# Mutations in a nanobody modelled against a nuclear transport factor 2 family protein

Target, from Pseudomonadota (possibly a single domain): MQNLPPVLVAYFDAANTQNVDAFVACFTPDAQVKDENSIHQGHENIAIWNRGVNKKYNCMHVVKSWDQTNGGADAGVEVSGTFPGSPVNLTFRFTLLDDKISALEIG

Starting nanobody, numbered sequentially along the chain: QVQLVESGGGLVRTGGSLRLSCAASGSISDMHWTKWYRQAPGLQREWIATILSSGSTLYASSVEGRFTGSRENEETVYLYLNNLEPEDTAVYYCEVFDLDDEAKYWGQGTQVTVSS

In silico complex, binder last:
Amino acid sequence: MQNLPPVLVAYFDAANTQNVDAFVACFTPDAQVKDENSIHQGHENIAIWNRGVNKKYNCMHVVKSWDQTNGGADAGVEVSGTFPGSPVNLTFRFTLLDDKISALEIG
Amino acid sequence: QVQLVESGGGLVRTGGSLRLSCAASGSISDMHWTKWYRQAPGLQREWIATILSSGSTLYASSVEGRFTGSRENEETVYLYLNNLEPEDTAVYYCEVFDLDDEAKYWGQGTQVTVSS
């Protein structure tokens, strides 16, 4: 099995353990997360977003597949939580810069 | 009300070191970050470091390897400034960002002057 880049392993571990500091540390300071119609720019907004999702949905992430892309990785992720329709399969599209996440789009 | 006081600034020669501190008083949630910024005359304020709630630290590339942040306790963080250069001359500010209250607090700043 091909291994995820270390920063993405850290990302999913932080997400699953609800460790907001570790989660944010995976991102560049000016990183952008696009989740549906919402954009979260920078460490402060990403932290607010992650803490809010943790409190509201208590999500768990299981990476089902992933491919290296030009400049990052796309991961197929099963996301479960307390939201209606759980679990759901989503694509996490990561852009990496200097071994950190500079952009993430979830859809 | 949270009150922040920076201290430890001063005049130092090129290659010297200083320790800045940011001390907070008042009620802050257990999830808060301390950020350091600096502003040189005529320039925009520049983010230089973030000390996370865990004590982990993030740095701007301009200072990485020379500056070290640390959390002493829940109310106090330090920023160690090493190998200082004239370009580091600025007023240094700390900011506390409380994630739960989504609130920011600023100090008055402390002057660092690096001479040739």

The site comprised the target's helical residues Val20, Asp21, Val24, Ala25, His43, Glu44, Ala47, Ile48 and Arg51, plus Pro29 in a loop. Structures and outcomes alike were predicted computationally, so real binding may differ.

Each step was applied to, and compared with, the best design so far, called the incumbent. Mutations and CDRs (the binding loops) always refer to the nanobody.

## 1. Asp30 to Trp, Ser53 to Tyr, Leu58 to Asp

This variant ranked lower than the starting design and could not be placed reliably on the target. Asp30 in CDR1 had made no steady contact. In CDR2, Ser53 had hydrogen-bonded to target Asp21 and Leu58 had rested against target Ala25. Added bulk, or charge beside nonpolar alanine, may have been responsible.

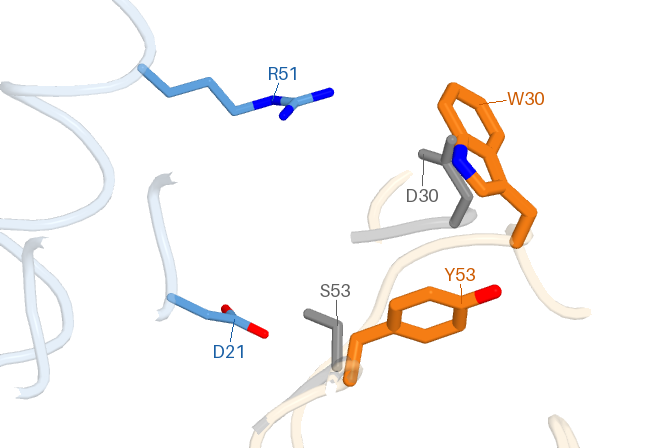
Asp30 to Trp and Ser53 to Tyr overlaid on the earlier pose, with old side chains gray, new ones orange, and target Asp21 and Arg51 blue. The close-ups each come from a single predicted structure, whose polar contacts are dashed; some don't hold up in repeat predictions, and the text doesn't count them.

## 2. Leu58 to Val, Phe97 to His

The modelled interface deteriorated, leaving the pose uncertain. Phe97 in CDR3 had lain against target Glu44 and Ile48. Histidine is smaller and more polar, while valine may have fallen short of target Ala25.

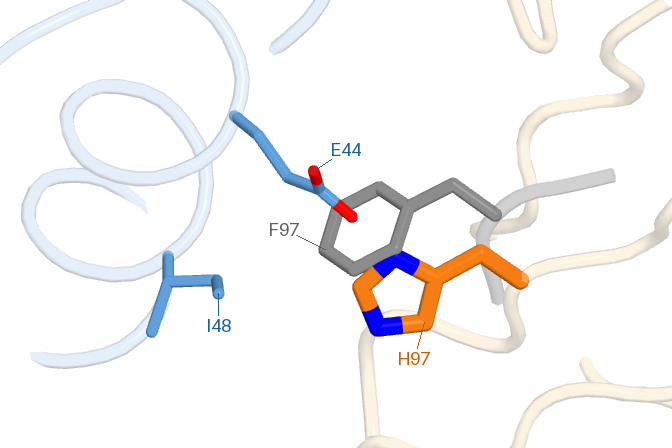
Phe97 to His, with target Glu44 and Ile48.

## 3. Trp33 to Arg, Glu95 to Tyr

The pair was predicted to impair binding, and no dependable pose emerged. Trp33 in CDR1 had hydrogen-bonded to target Asp21 while covering Val24, His43, Glu44 and Ala47. Losing that broad ring plausibly outweighed any relief from removing the charge of CDR3's Glu95 near target Glu44.

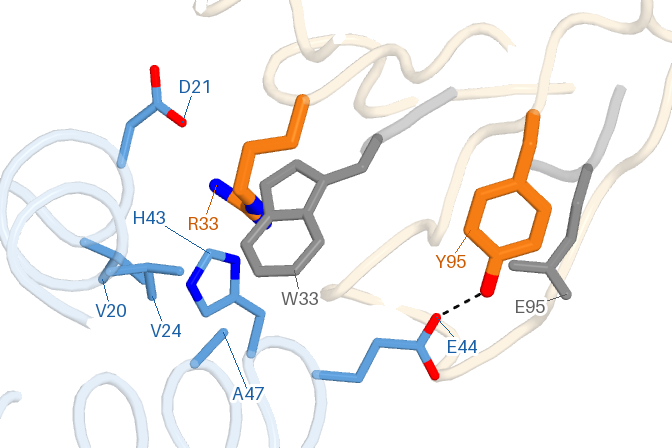
Trp33 to Arg and Glu95 to Tyr, with target Val20, Asp21, Val24, His43, Glu44 and Ala47.

## 4. Leu52 to Lys

This mutation was predicted to be harmful. Leu52 in CDR2 had leaned on target Asp21, and although lysine offered an opposite charge, the placement became unreliable. Leucine's nonpolar shape apparently mattered more than a potential salt bridge.

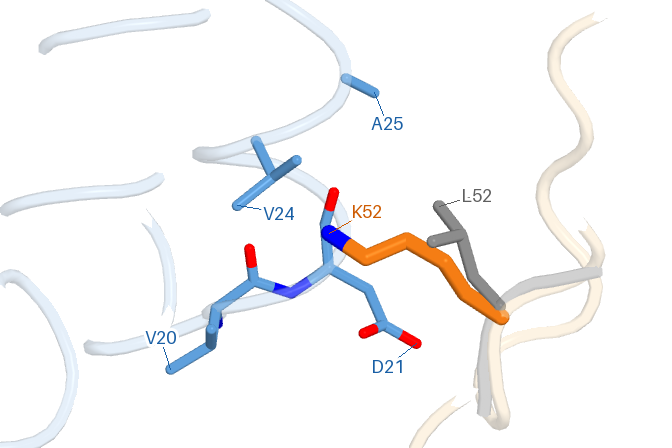
Leu52 to Lys overlaid on the earlier pose, with target Val20, Asp21, Val24 and Ala25.

## 5. Leu58 to Gln, Lys104 to Arg

The variant ranked lower, with its position on the target unresolved. Lys104 in CDR3 had formed a salt bridge with target Glu44. Arginine preserved the charge but changed its geometry, and glutamine made the partner of target Ala25 polar; either could have cost the fit.

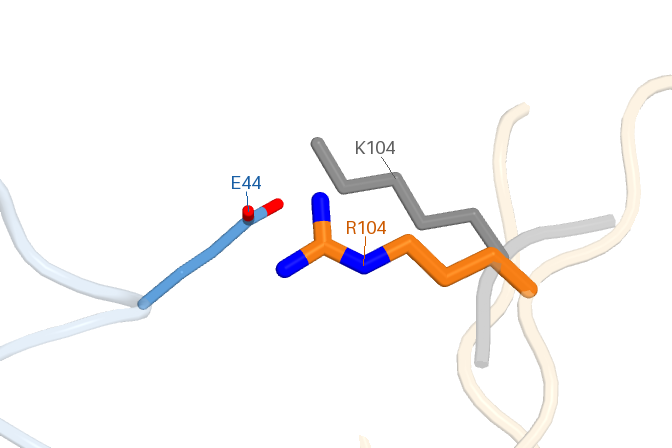
Lys104 to Arg overlaid on the earlier pose, with target Glu44.

## 6. Met31 to Lys, Lys35 to Arg

These CDR1 mutations were predicted to boost binding greatly, and the variant became the incumbent. Met31 had touched target Val20, whereas Lys31 only grazed target Arg51. Arg35 retained the salt bridge to target Glu44, and the binder's Glu95 no longer sat close to that like charge. Elsewhere, Ser54 kept only its backbone hydrogen bond to target Asp21, and Leu99 left target Ala47. Arginine's broad charged group may have paired better with glutamate, although the mutations were not separated.

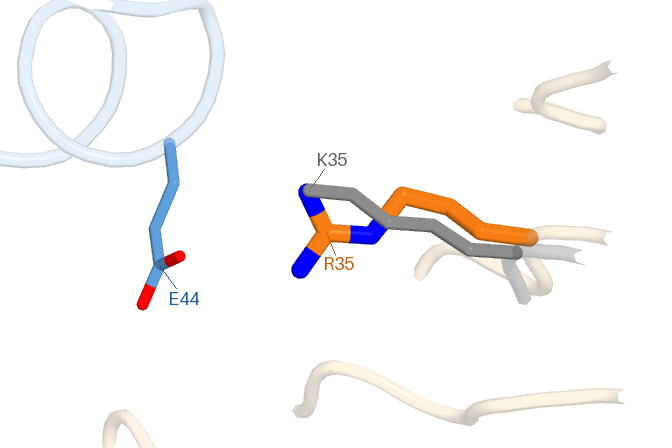
Lys35 to Arg, with target Glu44.

## 7. Ser54 to Gly, Phe97 to Ile

The modelled interface deteriorated sharply, and no trustworthy pose remained. Glycine could in principle keep Ser54's backbone bond to target Asp21 but may have loosened CDR2. Isoleucine lacked the flat ring that had covered target Glu44 and Ile48.

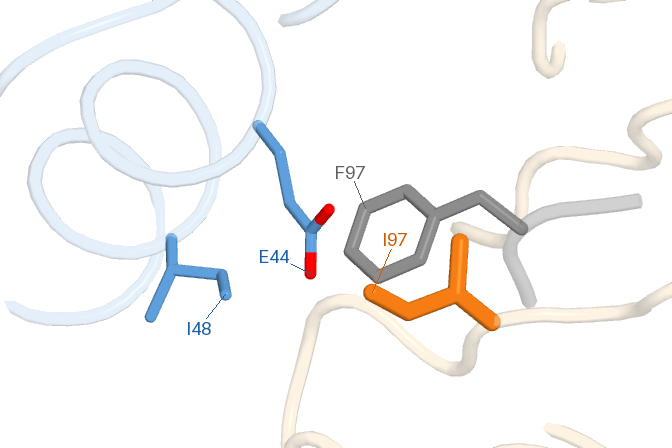
Phe97 to Ile, with target Glu44 and Ile48.

## 8. Arg35 to Lys, Leu58 to Gly, Phe97 to Trp

This combination ranked far lower and lacked a credible placement. It restored the original lysine opposite target Glu44, removed the side chain that met target Ala25, and enlarged the ring beside target Ile48. Both a gap and crowding were possible.

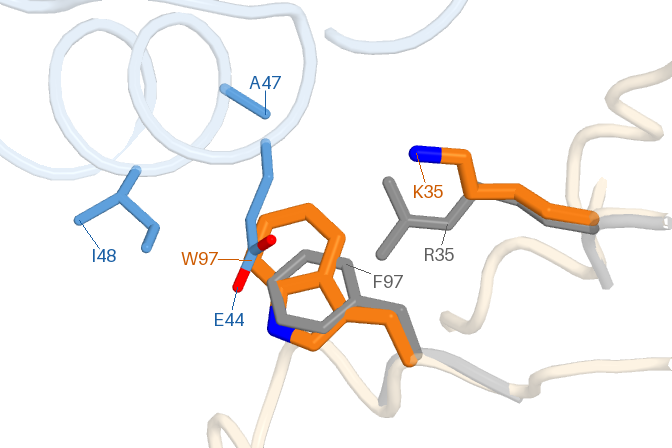
Phe97 to Trp and Arg35 to Lys overlaid on the earlier pose, with target Glu44, Ala47 and Ile48.

## 9. Arg35 to Phe, Ser53 to Lys, Leu58 to Ala

Predicted binding was greatly diminished, and the pose was indeterminate. Phenylalanine could not replace the salt bridge to target Glu44. Lysine added bulk where the backbone had bonded to target Asp21, and alanine offered less surface to target Ala25.

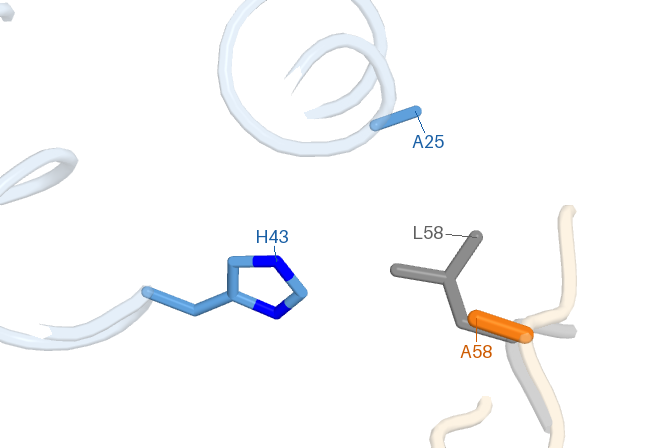
Leu58 to Ala overlaid on the earlier pose, with target Ala25 and His43.

## 10. Asp101 to Thr

The modelled interface improved, and this CDR3 mutation was carried forward. Neither residue touched the target steadily, so contacts did not explain the gain. Removing a negative charge from an acidic loop facing target Glu44 may have helped indirectly.

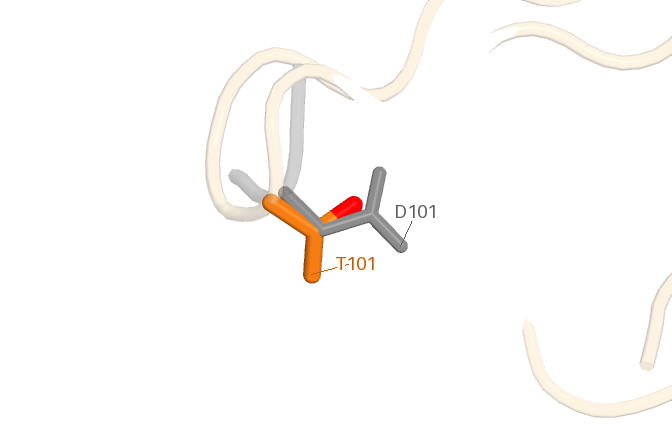
Asp101 to Thr, with no target residue close enough to draw.

## 11. Ala103 to Lys

This CDR3 mutation was predicted to be harmless but no benefit, and the incumbent stayed. Neither side chain made steady contact with the target, so the added charge apparently found no partner.

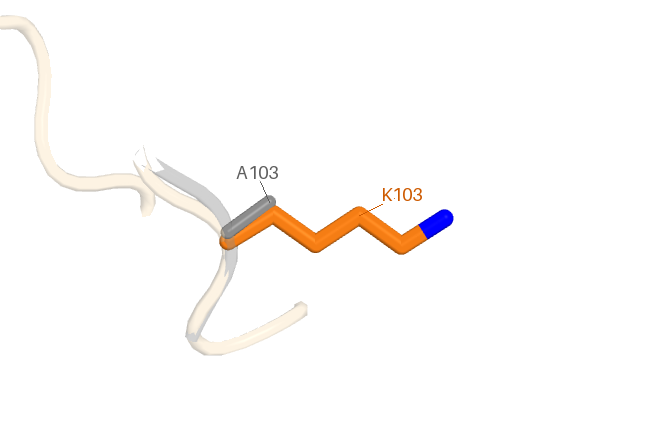
Ala103 to Lys, with no target residue close enough to draw.

## 12. Arg35 to Ser

This mutation alone was predicted to impair binding severely. The salt bridge to target Glu44 vanished, serine made no lasting contact, and the binder's Glu95 again lay near Glu44. Arg35 thus seemed both to hold the target's glutamate and to offset repulsion between the acids.

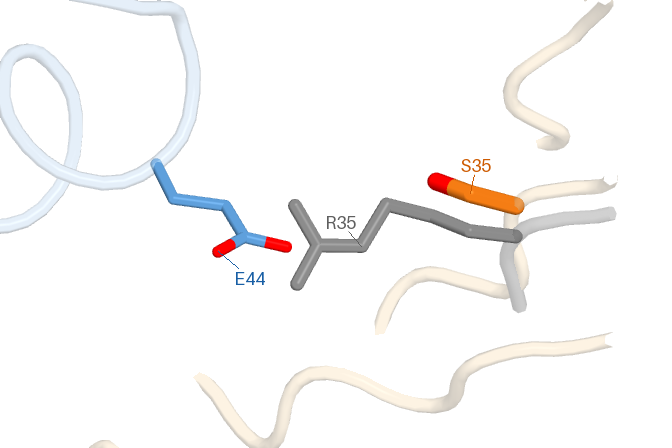
Arg35 to Ser, with target Glu44.

## 13. Ser54 to Asp, Thr57 to Val, Glu95 to Ser

The variant ranked higher and became the incumbent. Asp54 kept the backbone hydrogen bond to target Asp21 and also pressed against it, despite their like charges. Positions 57 (CDR2) and 95 had no steady target contact before or after, but Arg35 now nestled against target Glu44. Removing Glu95 may have freed the arginine for that partner, though no mutation could be credited individually.

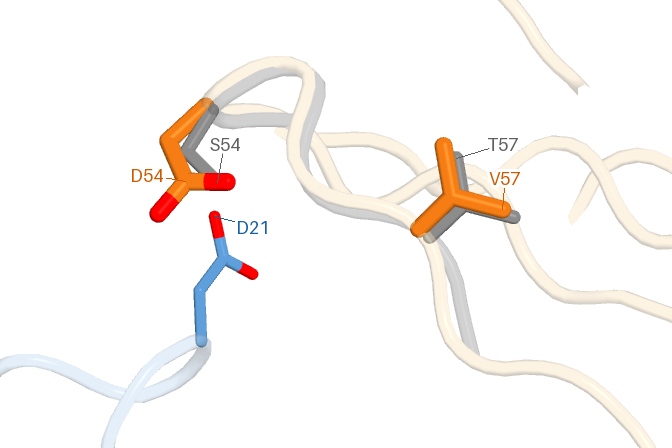
Ser54 to Asp and Thr57 to Val, with target Asp21.

## 14. Leu52 to Ile, Ser53 to Pro, Phe97 to Ile

These mutations were predicted to be very harmful, and the nanobody adopted a different pose. Ile52 left target Asp21 and merely brushed Thr82, while Ile97 left target Glu44 and Ile48 and only skimmed Gln18. Pro53 lost the backbone bond to target Asp21, perhaps because proline has no amide hydrogen to donate.

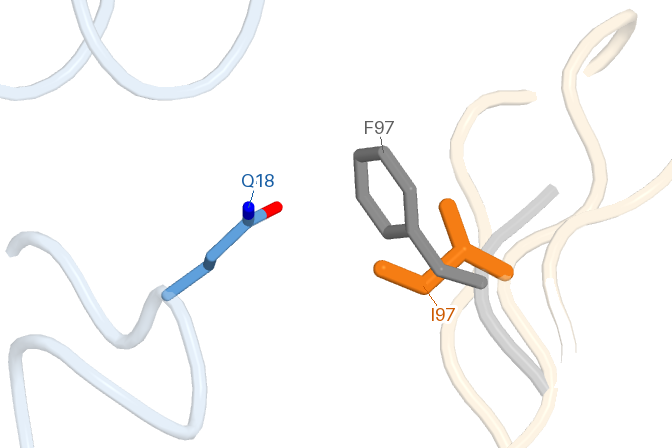
Phe97 to Ile, with the old binder overlaid on the new pose and target Gln18 drawn.

## 15. Ser53 to Ala, Asp54 to Gly, Phe97 to Asn

The design ranked far lower and found no convincing pose. Both CDR2 residues whose backbones had bonded to target Asp21 were trimmed, possibly altering the loop's shape. Small, polar asparagine was probably a poor partner for target Ile48.

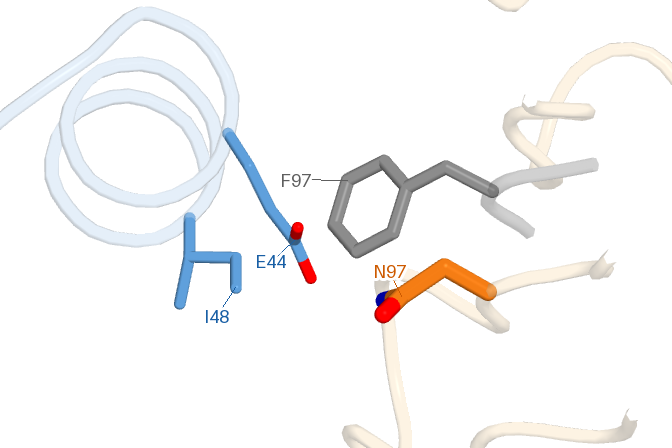
Phe97 to Asn, with target Glu44 and Ile48.

## 16. Thr34 to Ile

The modelled interface deteriorated markedly. Neither residue at this CDR1 position contacted the target steadily, leaving the loss unexplained by contacts. The bulkier isoleucine may have disturbed the neighbouring Trp33 and Arg35.

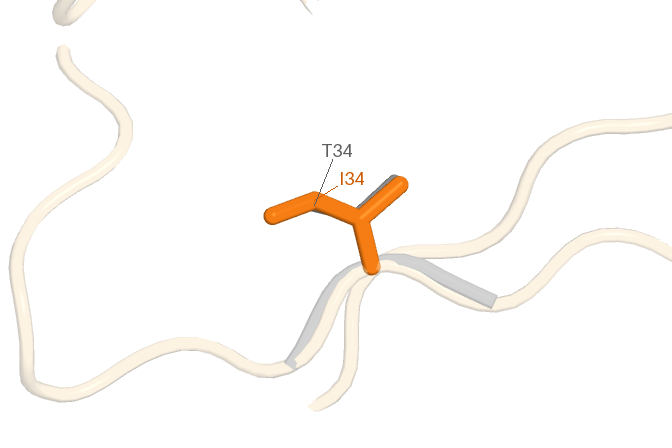
Thr34 to Ile, with no target residue close enough to draw.

## 17. Ser53 to Arg, Lys104 to His

This pair was predicted to diminish binding greatly, and the pose shifted. Arg53 lost the backbone bond to target Asp21, and histidine, usually uncharged, lost Lys104's salt bridge and packing with target Glu44. Asp54 also gave up its bond and packing with Asp21, and Arg35 its packing with Glu44, suggesting that both anchors had loosened.

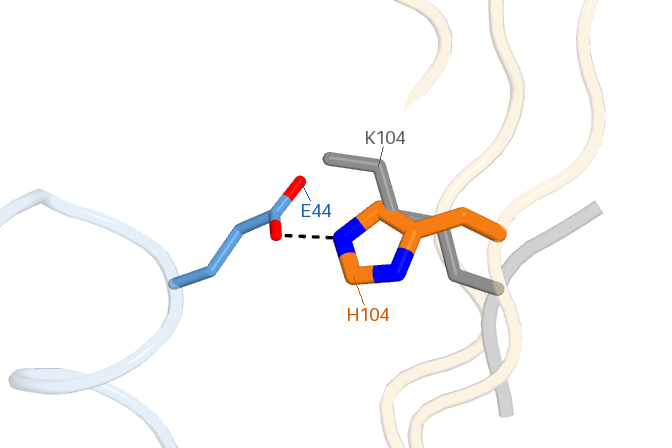
Lys104 to His, with target Glu44.

## 18. Asp54 to Asn, Phe97 to Tyr, Lys104 to Glu

The variant ranked far lower, and its placement was doubtful. Asparagine removed a like charge beside target Asp21, and tyrosine added a hydroxyl to the ring against target Ile48. The likeliest liability was Glu104, which would repel its former partner, target Glu44.

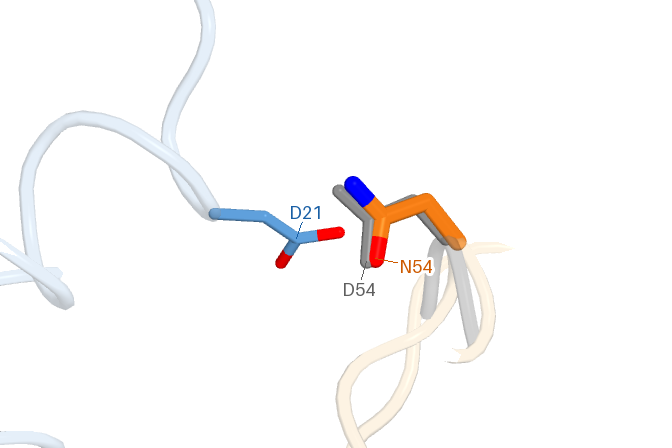
Asp54 to Asn overlaid on the earlier pose, with target Asp21.

## The best design and what the predictions favor

The design from step 13 was best overall, ranking far above the start with a confidently predicted interface. It carried Met31 to Lys, Lys35 to Arg, Ser54 to Asp, Thr57 to Val, Glu95 to Ser and Asp101 to Thr.

Final sequence: QVQLVESGGGLVRTGGSLRLSCAASGSISDKHWTRWYRQAPGLQREWIATILSDGSVLYASSVEGRFTGSRENEETVYLYLNNLEPEDTAVYYCSVFDLDTEAKYWGQGTQVTVSS

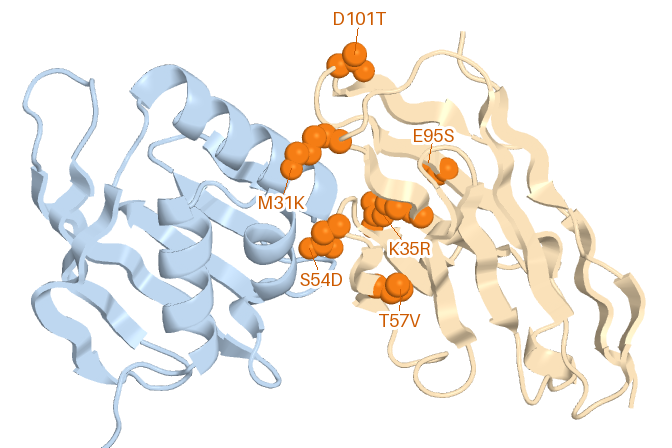
The final complex, with the target pale blue, the binder pale orange, and side chains differing from the start as orange spheres.

The predictions favored a binder gripping two target acids. Glu44 was met by the long positive side chains of Arg35 and Lys104, with the Arg35 salt bridge the best supported. Asp21 was held by the Trp33 ring, nonpolar Leu52, and the backbone of small residues at 53 and 54.

Around these anchors, Trp33 covered target Val24, His43 and Ala47, Leu58 met Ala25, and framework Trp47 met Pro29. Phe97 and Glu102 lay against target Ile48, while Leu99 and the salt-bridging Asp100 engaged target Arg51. Every variant altering Phe97, Leu58 or Ser53 ranked lower, although each carried other mutations too.

The predictions argued against a short, neutral residue at 35, lysine at 52 and isoleucine at 34, and more tentatively against losing the positive charge at 104. They favored neutral residues at 101 and perhaps 95, but gave no support to adding positive charge to CDR2 simply because target Asp21 was negative.